# Nanobody mutations against an anti-sigma factor antagonist

Target, an anti-sigma factor antagonist from Planctomycetota: MAAGQRRLDIEEVGDVTVARFLDKKILDENNIQMIGNQLFGLVDEDGRKKIVLDFANVEYLSSAALGKLITMNNKVKAAKGKLRLCNIRPEILEVFTITKLNKVLDIKPDQDQALAGL

Starting nanobody: QVQLQESGGGLVQAGGSLRLSCTTSGRTSSIDTVSWFRQAPGEEREFVGAIIAGIGFTDYADSVKGRFTISRDNAKNTFYLQMNSLKTEDTAVYYCAAKLSLSRYTVGSYDYWGQGTQVTVSS

The two are predicted to dock like this:
Amino acid sequence: MAAGQRRLDIEEVGDVTVARFLDKKILDENNIQMIGNQLFGLVDEDGRKKIVLDFANVEYLSSAALGKLITMNNKVKAAKGKLRLCNIRPEILEVFTITKLNKVLDIKPDQDQALAGL
Amino acid sequence: QVQLQESGGGLVQAGGSLRLSCTTSGRTSSIDTVSWFRQAPGEEREFVGAIIAGIGFTDYADSVKGRFTISRDNAKNTFYLQMNSLKTEDTAVYYCAAKLSLSRYTVGSYDYWGQGTQVTVSS
Repeated sequence: MAAGQRRLDIEEVGDVTVARFLDKKILDENNIQMIGNQLFGLVDEDGRKKIVLDFANVEYLSSAALGKLITMNNKVKAAKGKLRLCNIRPEILEVFTITKLNKVLDIKPDQDQALAGL
Repeated sequence: QVQLQESGGGLVQAGGSLRLSCTTSGRTSSIDTVSWFRQAPGEEREFVGAIIAGIGFTDYADSVKGRFTISRDNAKNTFYLQMNSLKTEDTAVYYCAAKLSLSRYTVGSYDYWGQGTQVTVSS
């Protein structure tokens, strides 16, 4: 696969898949579509059940990307899995709170807490 | 580049209704959030409401909640502010503003602004 196509850094921690976003800015429609396809593939193609999404590198997030996260959450839930998000910077986290998506998505402050109890 | 142009302002009696339009042009697919602000003479620019385009979420200032509604028509690249049950306190210049990423609704977070349209609510 060409170097510019991978958008996620995948690490296995026990039976948990930790997917770290490589992009600093998740704003461009083509990149968002590629990121979404790679996320969905973790469930649809690879059969992953326990997934942590790590936002440590993410500085900007568009609402289109937020739509992909909602879809991912629904896919993981339908597959009887668990999805957690972590390391979301405070200014972005505030938007999750304003839109009440923090009540739909399981968000933890850091990776250690996201892994706890999985 | 994104350009915004407001229209639909005017004089209306208290209790009446008015619909403002915010027509967008340029790189409109990159718009993440469109918001309405208003400014009365001698006051700071005040948040009215927002629509987050990617999820269709709308949010409103407490002073207008239940009376104002934001909507959009993607075919026309236009966002609307429907203002019902207008009060004299709603008199202001109304601005639409756009930004390209999720953030708080502070004036400084918006990079693109319209020229404004005057709304005057008479008693």

Binding was never measured; all structures and outcomes described here are computed predictions.

## Tyr105Val

The first mutant put valine in place of the binder's Tyr105 (numbered sequentially along the chain), a CDR3 residue that rested against target Ile98. Predicted affinity worsened, and the starting design remained the current lead. The mutant could not be placed reliably on the target, though valine may simply have been too short to reach Ile98.

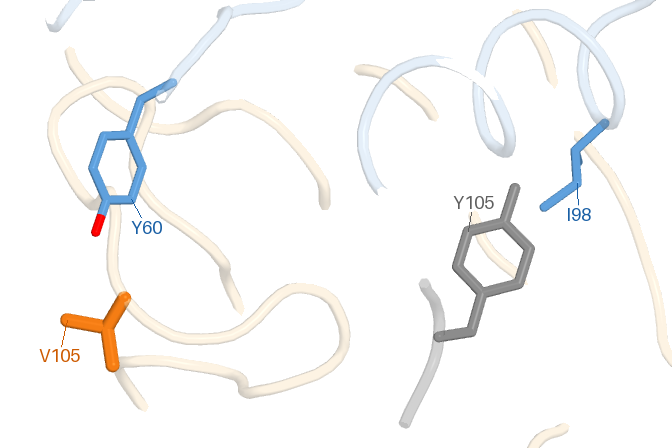
Tyr105Val laid onto the earlier pose, with the old side chain in gray, the new one in orange, and target Tyr60 and Ile98 in blue. In every panel, a dashed line is a polar contact in that particular model; some don't hold up in repeat predictions, and the text doesn't count them.

## Phe57Tyr

Phe57, in the binder's CDR2, lay against target Ile98 and Thr99. With tyrosine there, the modelled grip was looser than before. No dependable pose emerged, so contacts could not explain the loss. One possibility is that the added hydroxyl was poorly suited to a largely nonpolar contact.

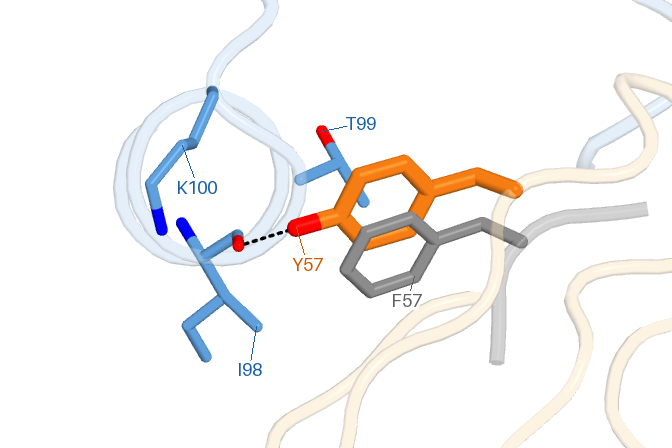
Phe57Tyr beside target Ile98, Thr99 and Lys100.

## Tyr105Leu

This mutant replaced Tyr105, the binder's ring against target Ile98, with leucine. The predicted consequence for complex formation was a large gain, and it became the current lead.

Leu105 kept the Ile98 contact, while binder Asp32 in CDR1 gained a hydrogen bond to target Ser62. Leucine reaches farther than valine and is less bulky than tyrosine, so it probably fitted this hydrophobic spot better than either.

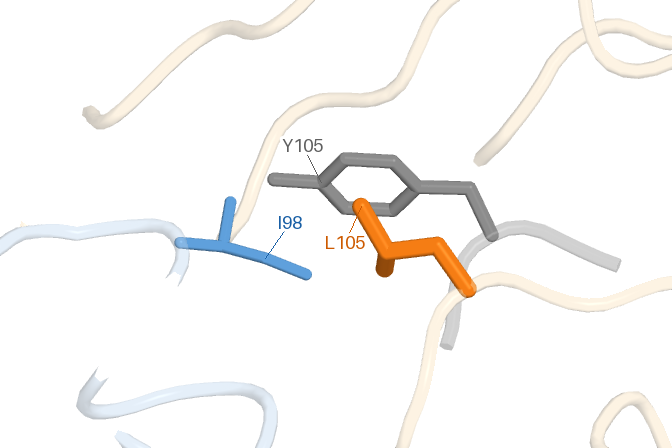
Tyr105Leu beside target Ile98.

## Ser103Glu

The binder's Ser103, in CDR3, only grazed target Glu91 and Val95. When it became glutamate, predicted affinity worsened sharply. The resulting pose was uncertain, but a longer, negatively charged side chain could have crowded the site and been repelled by Glu91.

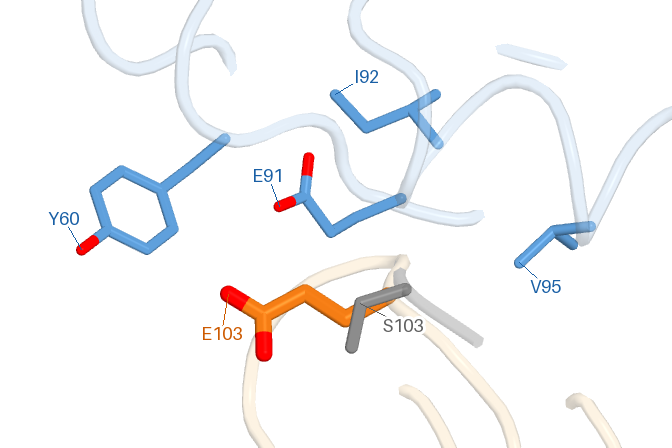
Ser103Glu with target Tyr60, Glu91, Ile92 and Val95.

## Arg104His

Arg104, in the binder's CDR3, lay against target Glu91 and Glu94, making a backbone hydrogen bond with the first and a salt bridge with the second. The histidine mutant's computed grip was far looser.

His104 still touched both glutamates and hydrogen-bonded to Glu94, but the salt bridge and backbone bond were gone. Shorter and mostly uncharged, histidine was probably a poor substitute for arginine on this acidic stretch of helix.

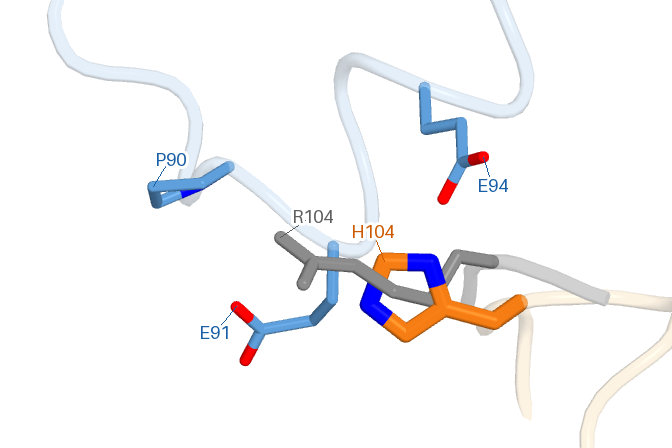
Arg104His with target Pro90, Glu91 and Glu94.

## Leu102Tyr

The binder's Leu102, in CDR3, nestled among target Leu61, Ser62, Ser63, Leu66 and Val95, its backbone hydrogen-bonded to that of Leu61. Changing it to tyrosine brought a large loss in predicted complex formation.

The pose shifted, and Tyr102 met target Glu29, Ile32 and Ala64 instead. Binder Ile55 and Ser101 found new contacts, but binder Asp32 lost its hydrogen bonds to target Ser62 and the Ser63 backbone. The ring was probably too large for the pocket that leucine had filled.

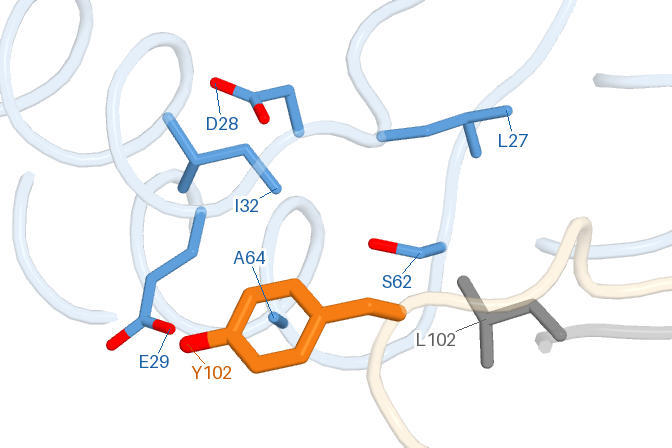
Leu102Tyr, with the old binder laid onto the new pose, near target Glu29, Ile32, Ser62 and Ala64.

## Leu102Pro and Ser103Thr

Here proline replaced the binder's pocket-filling Leu102, and threonine replaced Ser103, which brushed target Glu91 and Val95. Predicted affinity worsened greatly, and no reliable pose was found. Proline lacks a backbone NH and restricts loop shape, so it may have disrupted the pairing with target Leu61, but the two mutations' effects could not be separated.

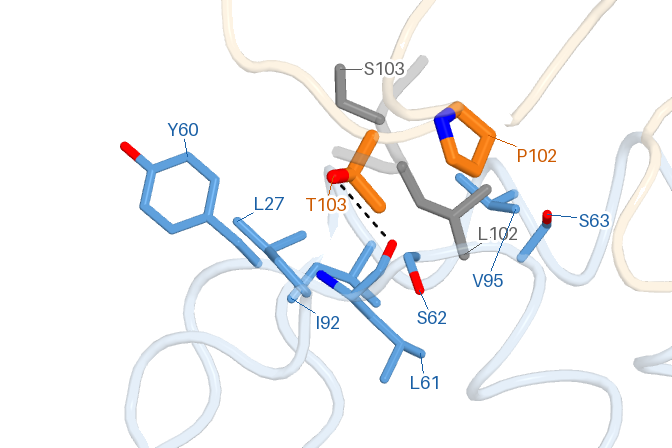
Leu102Pro and Ser103Thr with target Leu61, Ser62, Ser63, Ile92 and Val95.

## Ser103Gly

This mutation removed the side chain of binder Ser103, which had only marginal contact with target Glu91 and Val95. The modelled grip was tighter than before, and the mutant became the current lead, carrying Leu105 and Gly103.

Glycine touched the same residues just as lightly, so contacts did not explain the gain. It may have relieved crowding or allowed a backbone conformation that is strained for other residues.

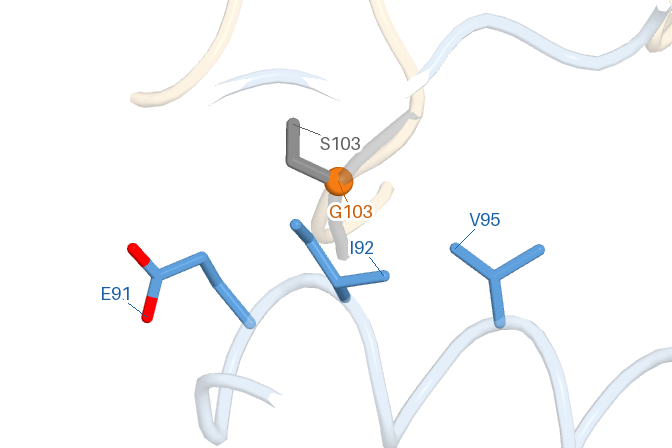
Ser103Gly with target Glu91, Ile92 and Val95.

## Phe57His

Histidine replaced the binder's Phe57, which covered target Ile98 and Thr99. The predicted effect on complex formation was a loss. His57 kept Thr99 but let go of Ile98, although binder Ile55 gained contact with Thr99. The smaller, more polar ring probably covered this hydrophobic surface less well.

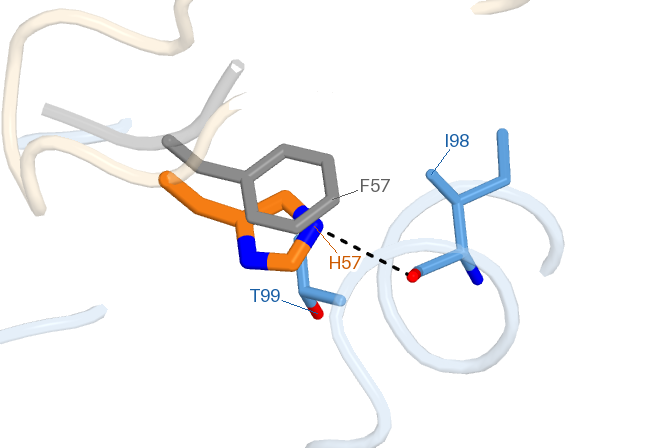
Phe57His beside target Ile98 and Thr99.

## Asp59Trp

Asp59, in the binder's CDR2, scarcely reached target Ile98. With tryptophan in its place, predicted affinity worsened. Trp59 did settle against Ile98, but binder Leu105 lost its own contact with that residue. The large ring seems to have displaced a useful partner, a reminder that a new contact can come at the expense of an existing one.

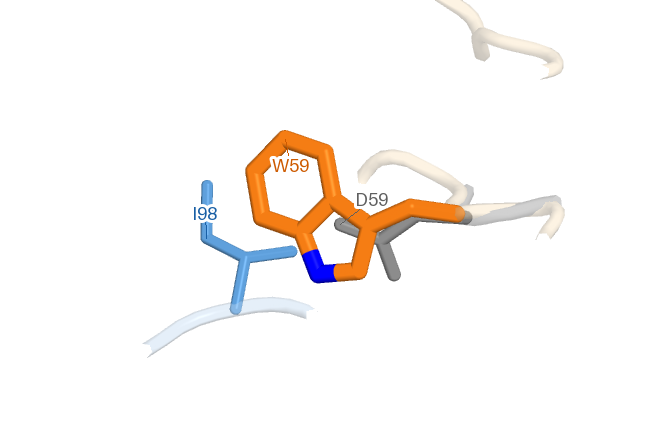
Asp59Trp beside target Ile98.

## Ala53Leu and Arg104Tyr

Two binder residues changed together. Ala53 in CDR2, which skimmed target Ser63, became leucine, while Arg104, which touched target Glu91 and formed a salt bridge with Glu94, became tyrosine. The computed grip was tighter, and both mutations joined the current lead.

Leu53 still hardly touched Ser63. Tyr104 gave up the salt bridge but spread across target Pro90, Glu91 and Glu94, and binder Ile55 gained contact with target Thr99. Aromatic rings often sit well against proline, which may have helped, but neither mutation was tested alone.

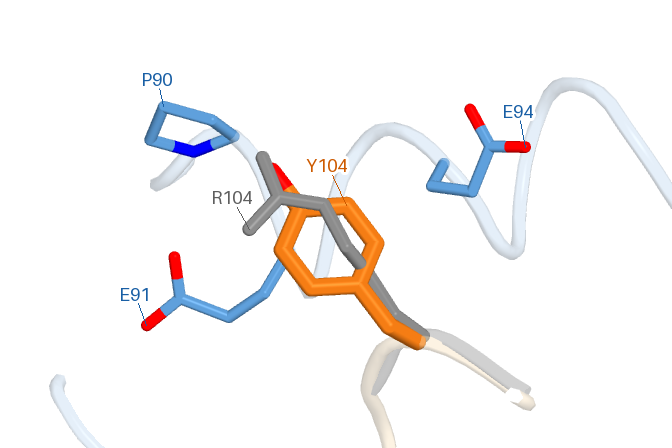
Arg104Tyr with target Pro90, Glu91 and Glu94.

## Leu102Ile and Tyr104Lys

Isoleucine replaced binder Leu102 in the pocket around target Leu61, and lysine replaced binder Tyr104 over target Pro90, Glu91 and Glu94. The result was a loss in predicted complex formation.

Ile102 kept the backbone bond and traded contact with target Ser62 for Ile92, while Lys104 missed Pro90. Binder Asp32 also lost its hydrogen bond to Ser62, and binder Asp59 its contact with target Ile98. Either the altered branching or the missing ring could have been responsible.

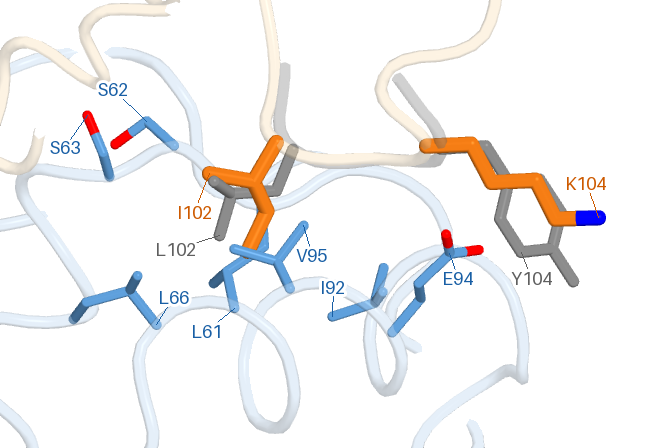
Leu102Ile and Tyr104Lys with target Leu61, Ser62, Leu66, Ile92, Glu94 and Val95.

## Gly54Lys

Gly54, in the binder's CDR2, made a hydrogen bond from its backbone to target Ser63. On mutation to lysine, predicted affinity worsened.

Lys54 kept that bond and added contacts with target Ser63 and Ala64. However, binder Ile55 came away from target Thr99, and binder Asp59 from target Ile98. Making room for a side chain probably disturbed the rest of CDR2.

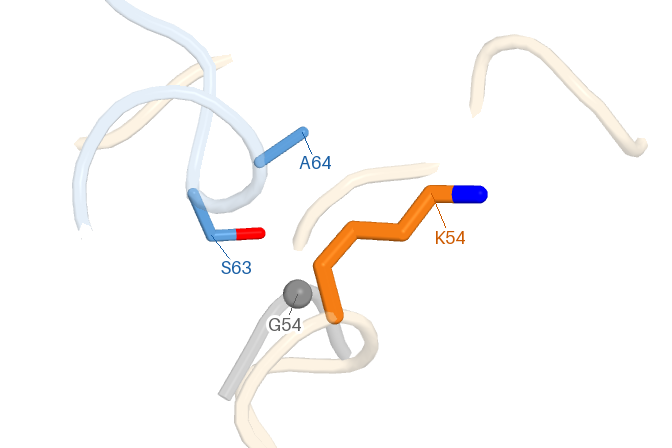
Gly54Lys beside target Ser63 and Ala64.

## Leu105Val

The binder's Leu105, which leaned on target Ile98, was shortened to valine. The modelled grip was looser than before. Val105 made no consistent contact with the target, supporting the idea that this position needed reach as well as hydrophobicity.

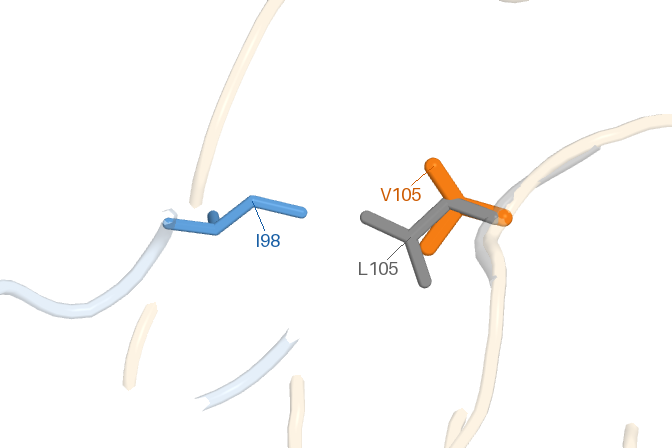
Leu105Val beside target Ile98.

## Gly103Ala

This mutation added a methyl group to binder Gly103, which lay in faint contact with target Glu91 and Val95. Predicted complex formation suffered a large loss.

Ala103 made the same faint contacts, leaving the drop unexplained. Since serine and glutamate also fared worse than glycine, the loop may have favored a shape or a close approach that any side chain hindered.

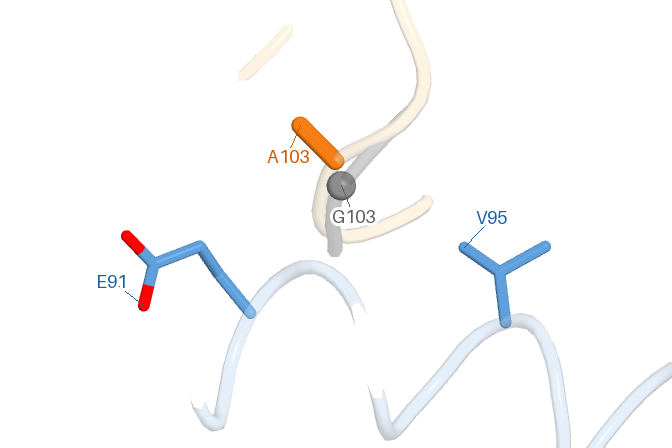
Gly103Ala beside target Glu91 and Val95.

## Tyr104Lys

Binder Tyr104, lying across target Pro90, Glu91 and Glu94, became lysine with no accompanying mutation. Predicted affinity worsened.

Lys104 touched both glutamates but formed no salt bridge and lost Pro90. Positive charge alone apparently could not replace the ring's broad contact. This mutation could therefore have accounted for the loss when paired with Leu102Ile, leaving isoleucine's own effect unresolved.

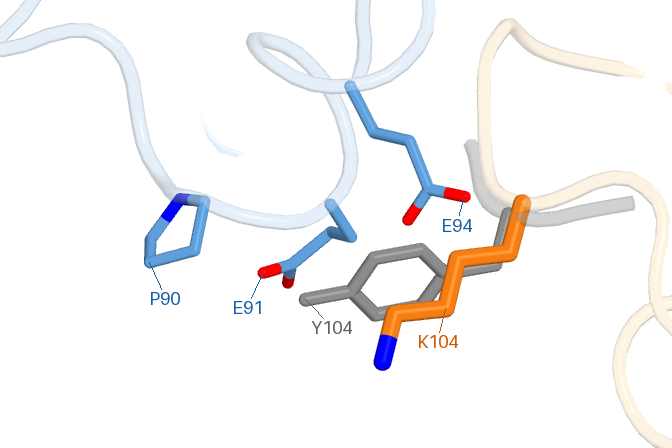
Tyr104Lys with target Pro90, Glu91 and Glu94.

## Phe57Met

Methionine replaced the binder's Phe57 against target Ile98 and Thr99. The computed grip was looser. Like histidine, Met57 retained only Thr99, suggesting that a flexible hydrophobic chain could not span both residues as the flat phenyl ring had.

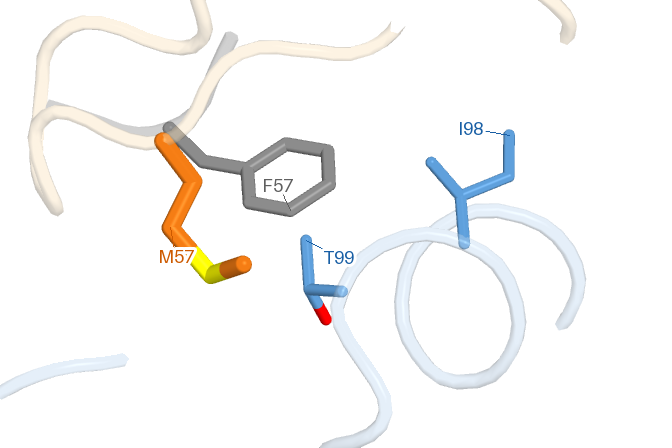
Phe57Met beside target Ile98 and Thr99.

## The best design: Ala53Leu, Ser103Gly, Arg104Tyr and Tyr105Leu

The best design in the series carried these four mutations. It was predicted to bind far better than the starting nanobody, and its interface was modelled with confidence.

Final sequence: QVQLQESGGGLVQAGGSLRLSCTTSGRTSSIDTVSWFRQAPGEEREFVGAIILGIGFTDYADSVKGRFTISRDNAKNTFYLQMNSLKTEDTAVYYCAAKLSLGYLTVGSYDYWGQGTQVTVSS

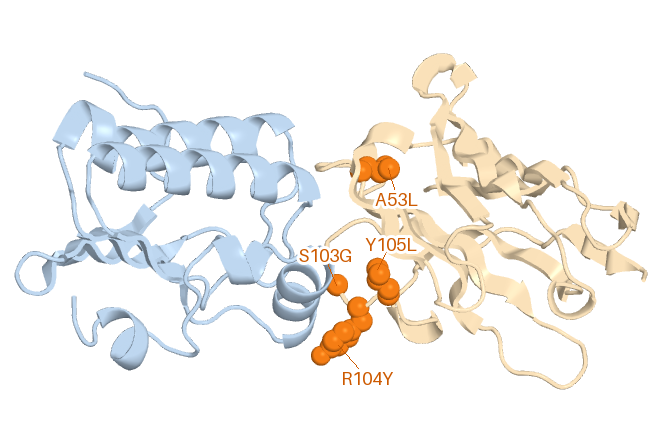
The final complex, with the target in pale blue, the binder in pale orange, and side chains that differ from the start as orange spheres.

## What the predictions favored

Around target Leu61 to Leu66, the predictions favored a snug hydrophobic anchor flanked by hydrogen bonds. Binder Leu102 filled the pocket and paired with the Leu61 backbone, binder Asp32 bonded to target Ser62 and Ser63, and the backbone of binder Gly54 bonded to Ser63. Nearby, binder Ser101 rested on target Tyr60.

Around target Ile98 and Thr99, they favored nonpolar side chains of well-matched size: leucine at binder position 105 and phenylalanine at 57, with binder Ile55 bridging target Leu66 and Thr99. Along the target helix from Pro90 to Val95, they favored glycine at binder position 103 and, at 104, a tyrosine ring reaching Pro90, although its advantage over arginine was seen only together with Leu53.

The changes to avoid, on these predictions, were a bulky ring at binder position 102 or 59, lysine at 54, a side chain at 103, histidine or lysine at 104, a more polar or flexible replacement at 57, and a residue as short as valine or as large as tyrosine at 105. Added contacts did not pay when they pulled neighboring residues off the target.